# Substitutions in a minibinder against a DUF1311 domain-containing protein

The starting design was a 69-residue minibinder, modelled with its first two helices and their connecting loop against a DUF1311 domain-containing protein from Vibrionales.

Target sequence: MFYKRLLVLALPLTFVFPIHAETFGERMERIEQENALAKTMSEEQVELIQKVVQSNHCAKVALTHHQRILGQYKVETSSSELFIKWRQLGKQLDDQYETDYPGYPKHVFQEYPAASSKVDGYLFALIDNGLNEQSWIAKEFKHCKKNKLISQT

Starting design: STLKEKLKEIASGLKDAIPGDVKFYLKLILGAVEKDKDNPEIVKMVKKAAEKALQTGDIDEIIKVVESL

In silico complex, binder last:
Amino acid sequence: MFYKRLLVLALPLTFVFPIHAETFGERMERIEQENALAKTMSEEQVELIQKVVQSNHCAKVALTHHQRILGQYKVETSSSELFIKWRQLGKQLDDQYETDYPGYPKHVFQEYPAASSKVDGYLFALIDNGLNEQSWIAKEFKHCKKNKLISQT
Amino acid sequence: STLKEKLKEIASGLKDAIPGDVKFYLKLILGAVEKDKDNPEIVKMVKKAAEKALQTGDIDEIIKVVESL
């Protein structure tokens, strides 16, 4: 594999761990099982995870672009349309993942609330460091708008 | 696309919306009906339900109304 440009937020294989009533030994067994299972993931499965993660990321970027760059809850902007499309695609692909790969763990950013928080956290970090968060949003939005996963007629 | 198709698309997203996004979806519904001139009865029903959802935070009625279209 073969991406000529490495524009990747490299997908860390981060699994959601249970946080209640689990012993240390039970936790170590679960981690071993999850690691063994992750080694069995096909290239197609990893690609689907990446598509879900990308869809959730771009949905939040589009929402953020609408709210912070355009400054209003104006309807029928390209940003609001892309938000709806990316959310819909992310849900479809995540449902496909659950159907096609039952029993496999989900990446933390396959869940939209986590993906939404990740973008918000990055924006706050830019602001706290005196960096231009609006420039970053605009750049990410352009990348999301051009993304082949979403129809662009 | 038709107003019905647009509203159903938005409402499908609203069903799965995180709490922080709910108001945004409701404003999208309101914007869609405010621009429509061809469907006055749909506009009336949907606008009433969406405004109520904005006031109360309860989205069950607006989802039911849109799904019944």
């Amino acid at each position: 594999m073969f991406y000529k440009r490495l524009l990747v937020l490299a997908l860390p294989l981060t699994f959601v761990f249970p946080i209640h009533a689990e012993t240390f030994g039970e936790r170590m067994e679960r981690i071993e099982q999850e690691n063994a299972l992750a080694k069995t993931m096909s290239e197609e499965q990893v690609e689907l995870i990446q598509k879900v993660v990308q869809s959730n990321h771009c949905a939040k970027v589009a929402l953020t672009h609408h709210q912070r760059i355009l400054g209003q809850y104006k309807v029928e902007t390209s940003s609001s349309e892309l938000f709806i499309k990316w959310r819909q695609l992310g849900k479809q692909l995540d449902d496909q993942y659950e159907t096609d790969y039952p029993g496999y763990p989900k990446h933390v950013f396959q869940e939209y609330p986590a993906a939404s928080s990740k973008v918000d956290g990055y924006l706050f970090a830019l602001i706290d460091n005196g960096l231009n968060e609006q420039s970053w949003i605009a750049k990410e939005f352009k990348h999301c708008k051009k993304n082949k996963l979403i129809s662009q007629t | 696309s038709t107003l019905k198709e647009k509203l159903k698309e938005i409402a499908s997203g609203l069903k799965d919306a995180i709490p922080g996004d709910v108001k945004f979806y409701l404003k999208l519904i309101l914007g869609a009906v405010e621009k429509d001139k061809d469907n006055p009865e749909i506009v009336k029903m949907v606008k009433k339900a969406a405004e109520k959802a904005l006031q109360t935070g309860d989205i069950d009625e607006i989802i039911k109304v849109v799904e019944s279209l």

On the binder's second helix, Phe24 nestled among the target's Leu63, His66, Ser80 and Phe83, with Tyr25 and Leu28 covering neighbouring surface. Binder Ile18 and Asp21 met target Tyr112, while binder Lys35 formed a salt bridge with target Glu76.

All structures and effects here came from computation, not experiment. Each variant was built on and compared with the best design up to that point, called the reference.

## F24P and G31F

F24P with G31F sent predicted binding sharply down from the reference. The variant could not be placed reliably on the target. Proline removed the binder's Phe24 ring and probably disrupted the helix, while Phe31 added bulk where glycine had grazed target Glu76. Either could have been responsible.

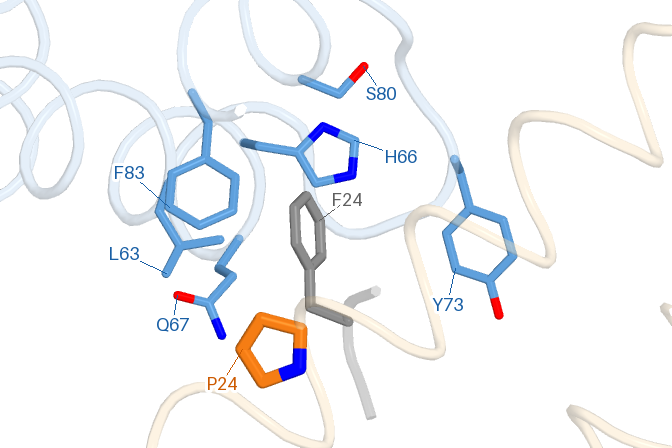
F24P near target Leu63, His66 and Phe83, with the old side chain gray, the new one orange and target residues blue. Dashes in these pictures mark polar contacts in a single prediction; the text counts only contacts that most of the models share.

## L28F and K35E

Against the reference, L28F with K35E was predicted to make a poorer binder. Its position on the target was uncertain. A larger ring may have fitted badly where Leu28 had touched target Ser80 and Ile84, and Glu35 would have put a like charge by target Glu76, the lysine's former partner.

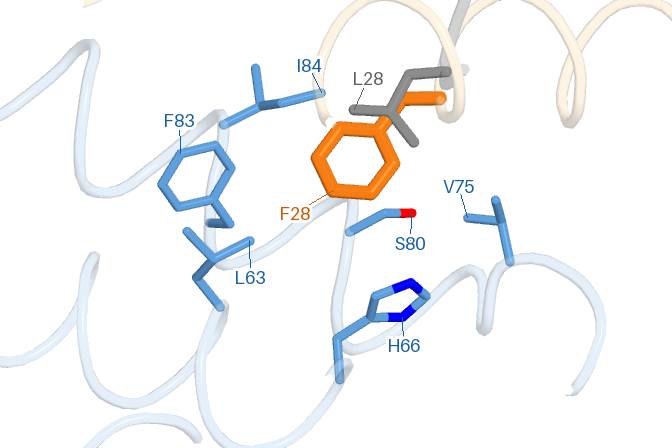
L28F beside target Ser80, Phe83 and Ile84.

## E9I and F24M

E9I with F24M was a large predicted regression from the reference. No dependable binding arrangement emerged. Binder Glu9 had rested against target Ile84, which isoleucine might seem to suit, but the variant also traded the well-surrounded Phe24 ring for a flexible chain.

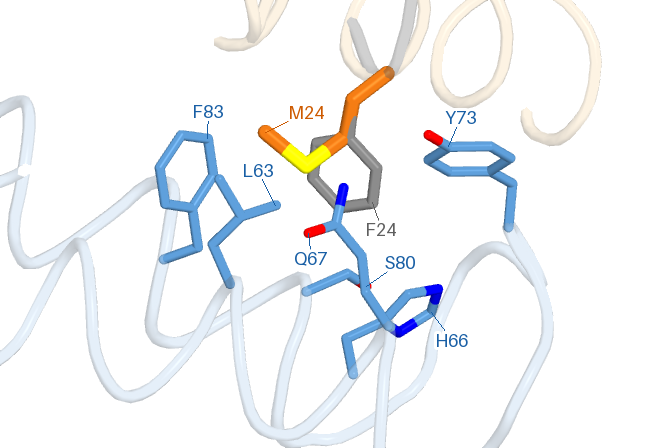
F24M, overlaid on the earlier pose, near target Leu63, His66 and Phe83.

## I18E

After I18E, the binder was expected to hold the target much more loosely than the reference did. The model found no convincing placement. Isoleucine had lain against target Tyr112 and Pro113, and a carboxylate was presumably costly to shield from water against those rings.

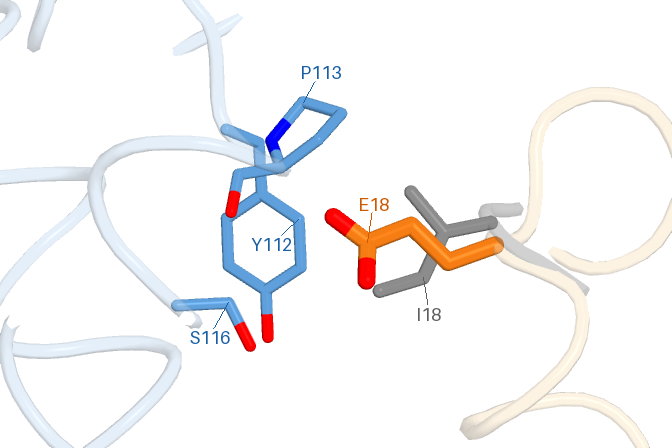
I18E beside target Tyr112, Pro113 and Ser116.

## K6R and K27N

Carrying K6R and K27N, the binder formed a far stronger predicted interaction than the reference. Lys6 had only brushed target Glu81, whereas Arg6 made a salt bridge with target Glu76. Asn27 kept the contact with target Tyr73 and added Lys74, perhaps helped by shedding a positive charge.

Binder Leu30 and Glu34 also engaged target Lys74, the latter through a salt bridge. Binder Leu28 gained target Glu76, though it and Tyr25 lost target Ile84. Neither substitution could be credited alone, and both were carried into the new reference.

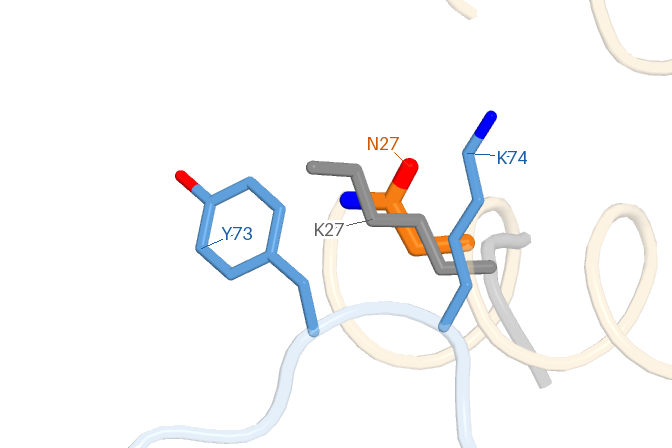
K27N beside target Tyr73 and Lys74.

## E9K

E9K left predicted binding essentially level with the reference, and was not kept. Both side chains leaned on target Ile84, suggesting that the contact used their hydrocarbon stems and cared little about charge.

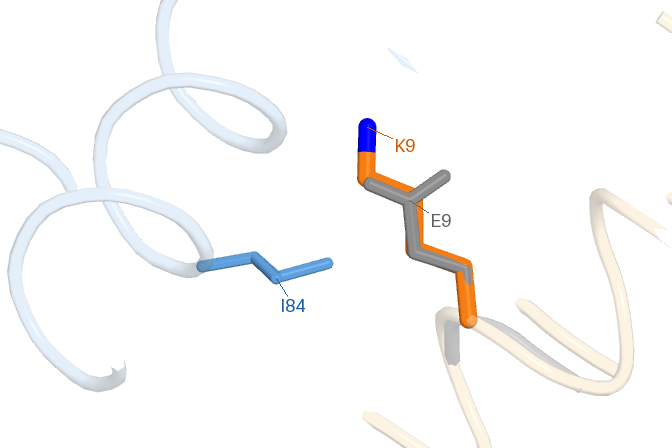
E9K beside target Ile84, with the old binder overlaid on the new pose.

## Y25F and L30A

Y25F with L30A was predicted to leave a much poorer binder than the reference. Phe25 still met target Phe83, but Ala30 lost leucine's contact with target Lys74, and binder Asn27 lost target Tyr73. Weaker support along that target loop was plausible, though the missing tyrosine hydroxyl could also have mattered.

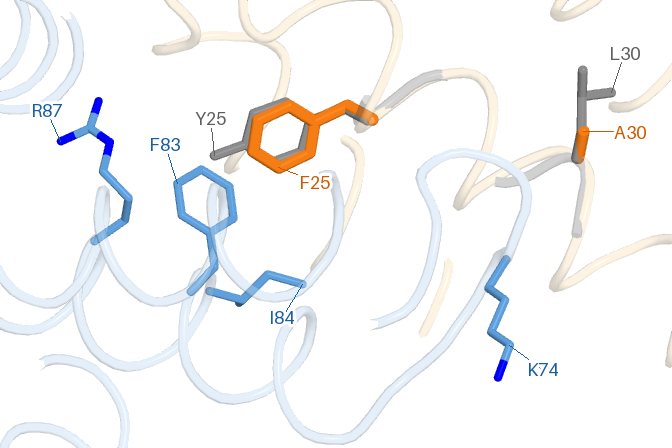
Y25F and L30A with target Lys74, Phe83, Ile84 and Arg87.

## K23E

K23E was a predicted improvement on the reference and was carried forward. Neither side chain touched the target consistently, so contacts did not explain the gain. Longer-range electrostatics or a steadier helix might have contributed.

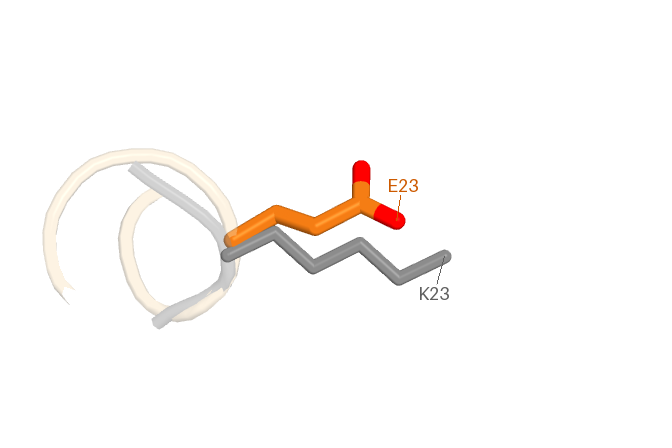
K23E, with no target residue near enough to draw.

## E9K and D21A

After E9K and D21A, the modelled hold was much looser than the reference's. The binder had no trustworthy position. Since E9K alone had been neutral earlier, the likelier cause was Ala21, which could not make aspartate's hydrogen bond to target Tyr112.

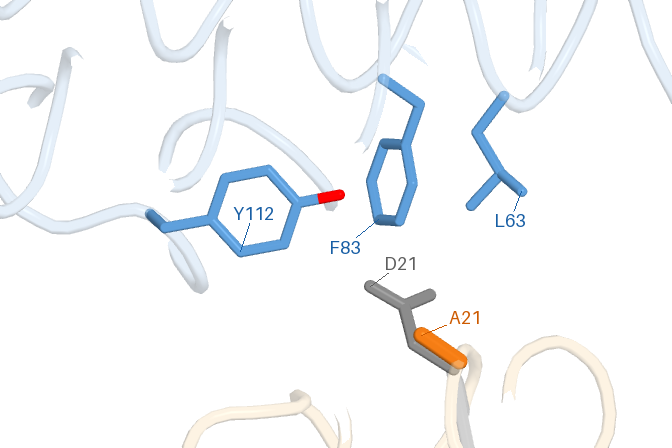
D21A, overlaid on the earlier pose, near target Leu63, Phe83 and Tyr112.

## D21E and L28Q

With D21E and L28Q, the predicted interaction was stronger than the reference's. Glu21, one methylene longer, kept the hydrogen bond to target Tyr112, lay against Phe83 and added a salt bridge with Arg87. Leu28 had simply touched target Glu76, whereas Gln28 contacted Val75 and hydrogen-bonded to the backbone of Lys74 and Glu76. An amide suits exposed loop backbone because it can both donate and accept hydrogen bonds.

Binder Arg6 switched from target Glu76 to Glu81, binder Glu9 and Phe24 gained target Ile84, and binder Asn27 and Leu30 lost target Lys74. The pair entered the reference together, their contributions unresolved.

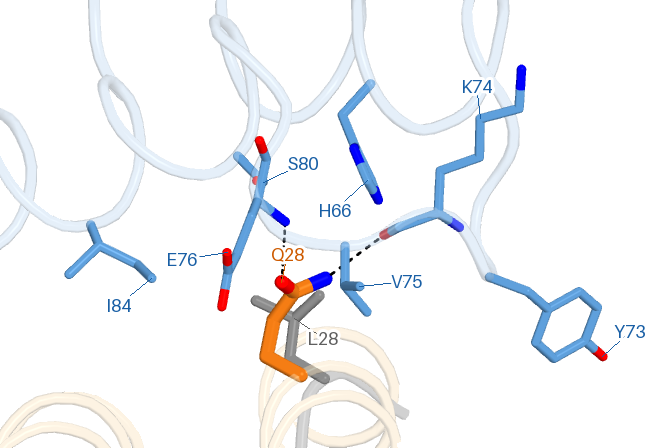
L28Q beside target Lys74, Val75 and Glu76.

## Q28R

Q28R brought predicted binding far below the reference. Arginine made salt bridges with target Glu76 and Glu81, but glutamine's backbone hydrogen bonds disappeared and the binder shifted. Among other rearrangements, binder Asp16 lost its backbone hydrogen bond to target Arg87. The new charge pairs apparently could not make up for the disturbed fit.

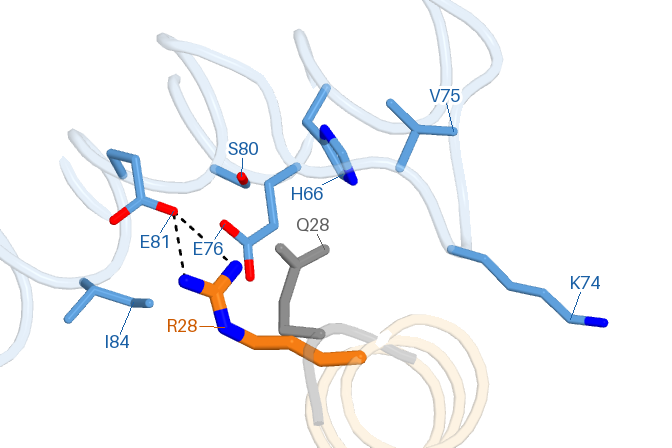
Q28R among target Lys74, Glu76, Glu81 and Ile84.

## N27K and K35Y

Against the reference, N27K with K35Y was predicted to give a much poorer binder. Lys27 merely skimmed target Val75 where asparagine had met Tyr73, and Tyr35 found no lasting replacement for the salt bridge to target Glu76. Binder Gln28 also lost both backbone hydrogen bonds, suggesting that these loop contacts depended on one another.

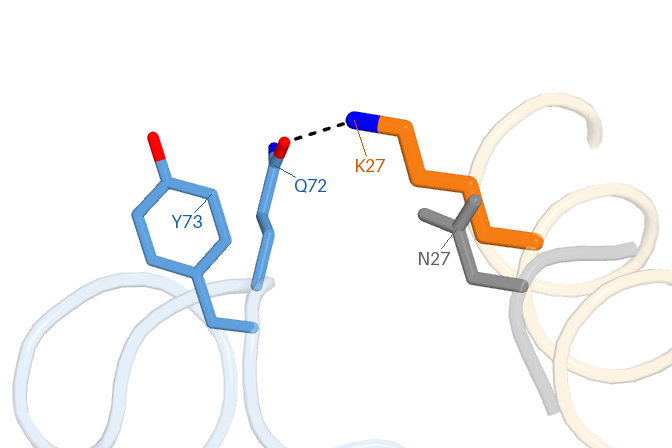
N27K near target Gln72 and Tyr73.

## I18V and E21I

I18V with E21I was a major computed regression from the reference. The complex could not be modelled with confidence. Valine shortened the side chain facing target Pro113, and Ile21 could reproduce neither polar bond to target Arg87 and Tyr112.

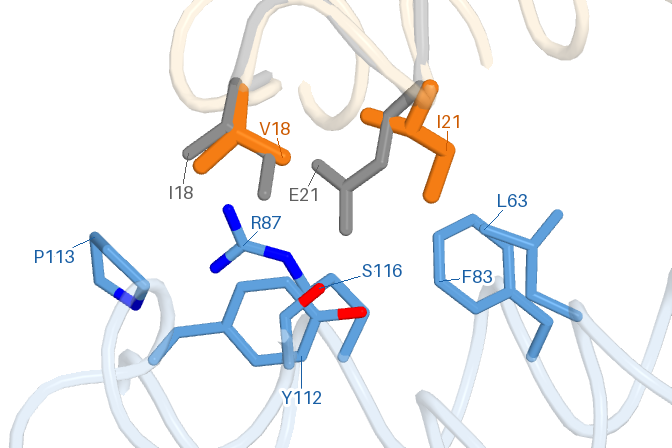
E21I and I18V, overlaid on the earlier pose, near target Arg87, Tyr112 and Pro113.

## I18V and E23K

After I18V and E23K, the binder was expected to hold on more loosely than the reference. Val18 retained target Tyr112 and Pro113, while Lys23 lost the glutamate's glancing contact with target Gln72 and Tyr73. Undoing the earlier K23E gain could have accounted for the drop, leaving valine's own effect unclear.

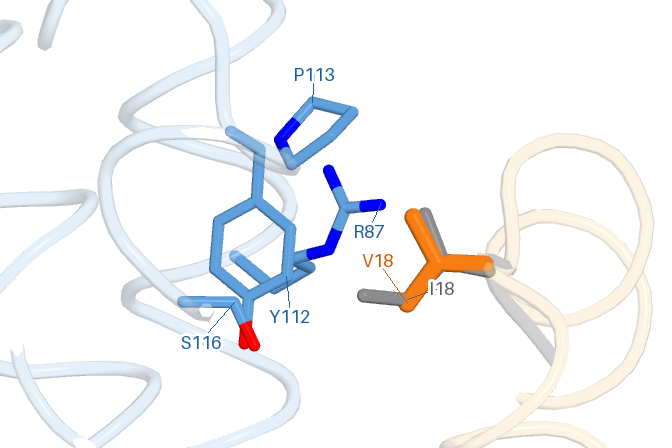
I18V beside target Tyr112 and Pro113.

## F24M

Carrying F24M alone, the binder formed a far weaker predicted interaction than the reference. Methionine kept target Leu63 and Phe83 but lost His66, Ser80 and Ile84. Binder Gln28 lost its backbone hydrogen bonds, although Asn27 gained one to target Tyr73. The broad, rigid ring seemed both to fill this site and to position its neighbours.

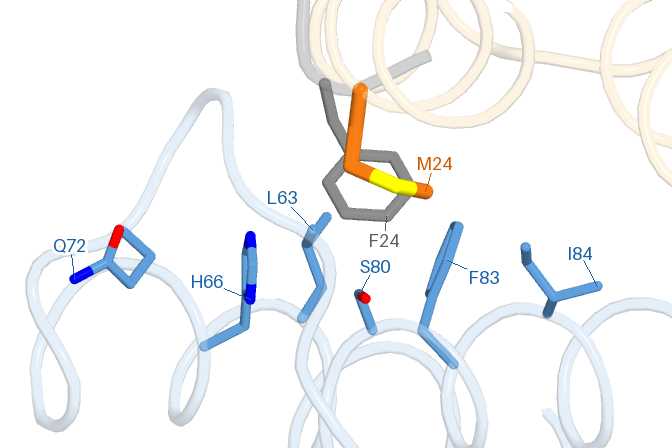
F24M among target Leu63, His66, Ser80, Phe83 and Ile84.

## D16V and F24Y

D16V with F24Y cut predicted binding steeply relative to the reference. No reliable placement was found. Tyrosine's hydroxyl may have crowded the site around target Leu63 and Phe83. Valine, a poorer helix former, may also have disturbed the backbone hydrogen bond between binder position 16 and target Arg87.

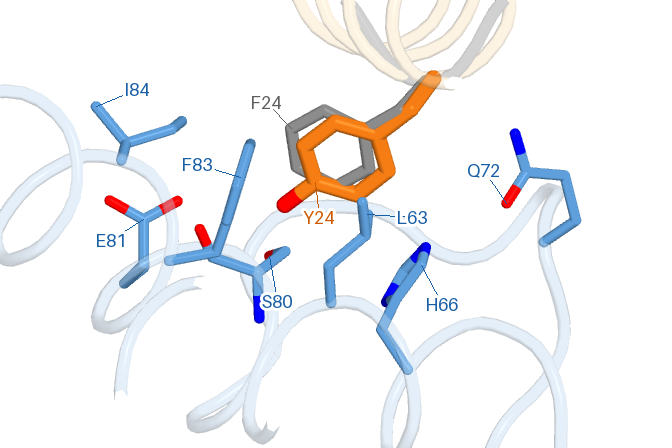
F24Y, overlaid on the earlier pose, near target Leu63, His66 and Phe83.

## Q28L and G31E

Q28L with G31E was predicted to yield a far poorer binder than the reference. Leu28 touched target Glu76 but gave up glutamine's hydrogen bonds. Glu31, replacing a glycine that had grazed target Val75, bonded to the Glu76 backbone yet brought two negative charges close together. Both effects may have hurt, despite binder Arg6 regaining its Glu76 salt bridge.

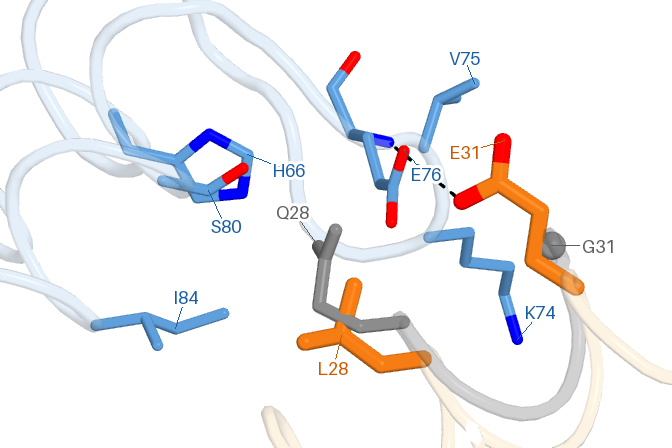
Q28L and G31E beside target Lys74, Val75 and Glu76.

## D16M and I18T

D16M with I18T was a large predicted step back from the reference. Met16 lay along target Arg87, Gln88 and Lys91 without the backbone hydrogen bond. The smaller, polar Thr18 lost target Tyr112 and only brushed Arg87 and Pro113. Binder Glu21 also lost its Phe83 contact and Tyr112 hydrogen bond on the target, suggesting this end of the interface had loosened.

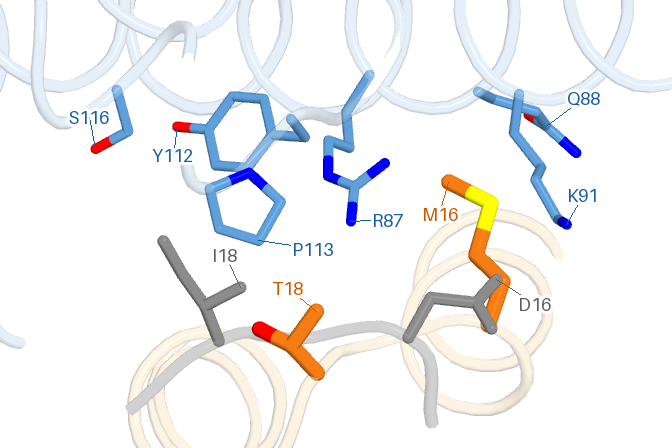
D16M and I18T near target Arg87, Lys91, Tyr112 and Pro113.

## The overall best design

The best design carried K6R, D21E, K23E, K27N and L28Q. It was predicted to bind far better than the start, with a confidently modelled interface.

Final design: STLKERLKEIASGLKDAIPGEVEFYLNQILGAVEKDKDNPEIVKMVKKAAEKALQTGDIDEIIKVVESL

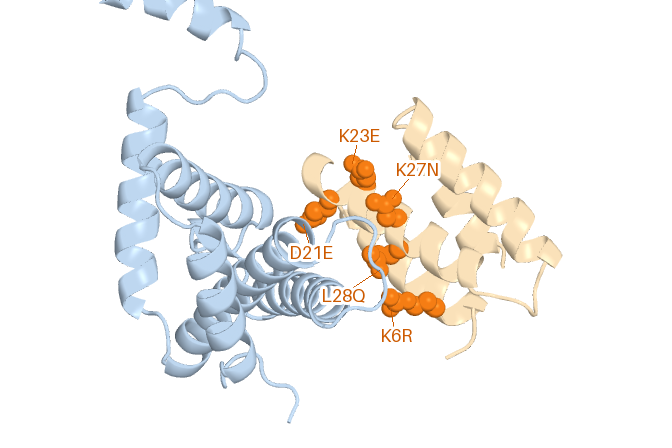
The final complex, with the target pale blue, the binder pale orange and side chains differing from the start as orange spheres.

## What this target wants

The predictions favored a nonpolar core: binder Phe24 among target Leu63, His66, Ser80, Phe83 and Ile84, and binder Ile18 against target Tyr112 and Pro113. Methionine at 24 and glutamate at 18 each carried a large predicted cost alone.

Around that core, they favored well-placed polar groups. Binder Glu21 engaged target Arg87 and Tyr112, Asp16 supplied a backbone bond to target Arg87, and Gln28 with Asn27 held the target's Tyr73–Glu76 loop. Binder Arg6 and Lys35 complemented target Glu81 and Glu76. Much of this evidence came from paired substitutions, so individual contributions remained uncertain. Binder position 23 preferred glutamate to lysine, while position 9 tolerated either.

The predictions argued against replacing Phe24, putting polar side chains at 18 or nonpolar ones at 21, bringing acids close to target Glu76, and trading Gln28's backbone hydrogen bonds for arginine's salt bridges.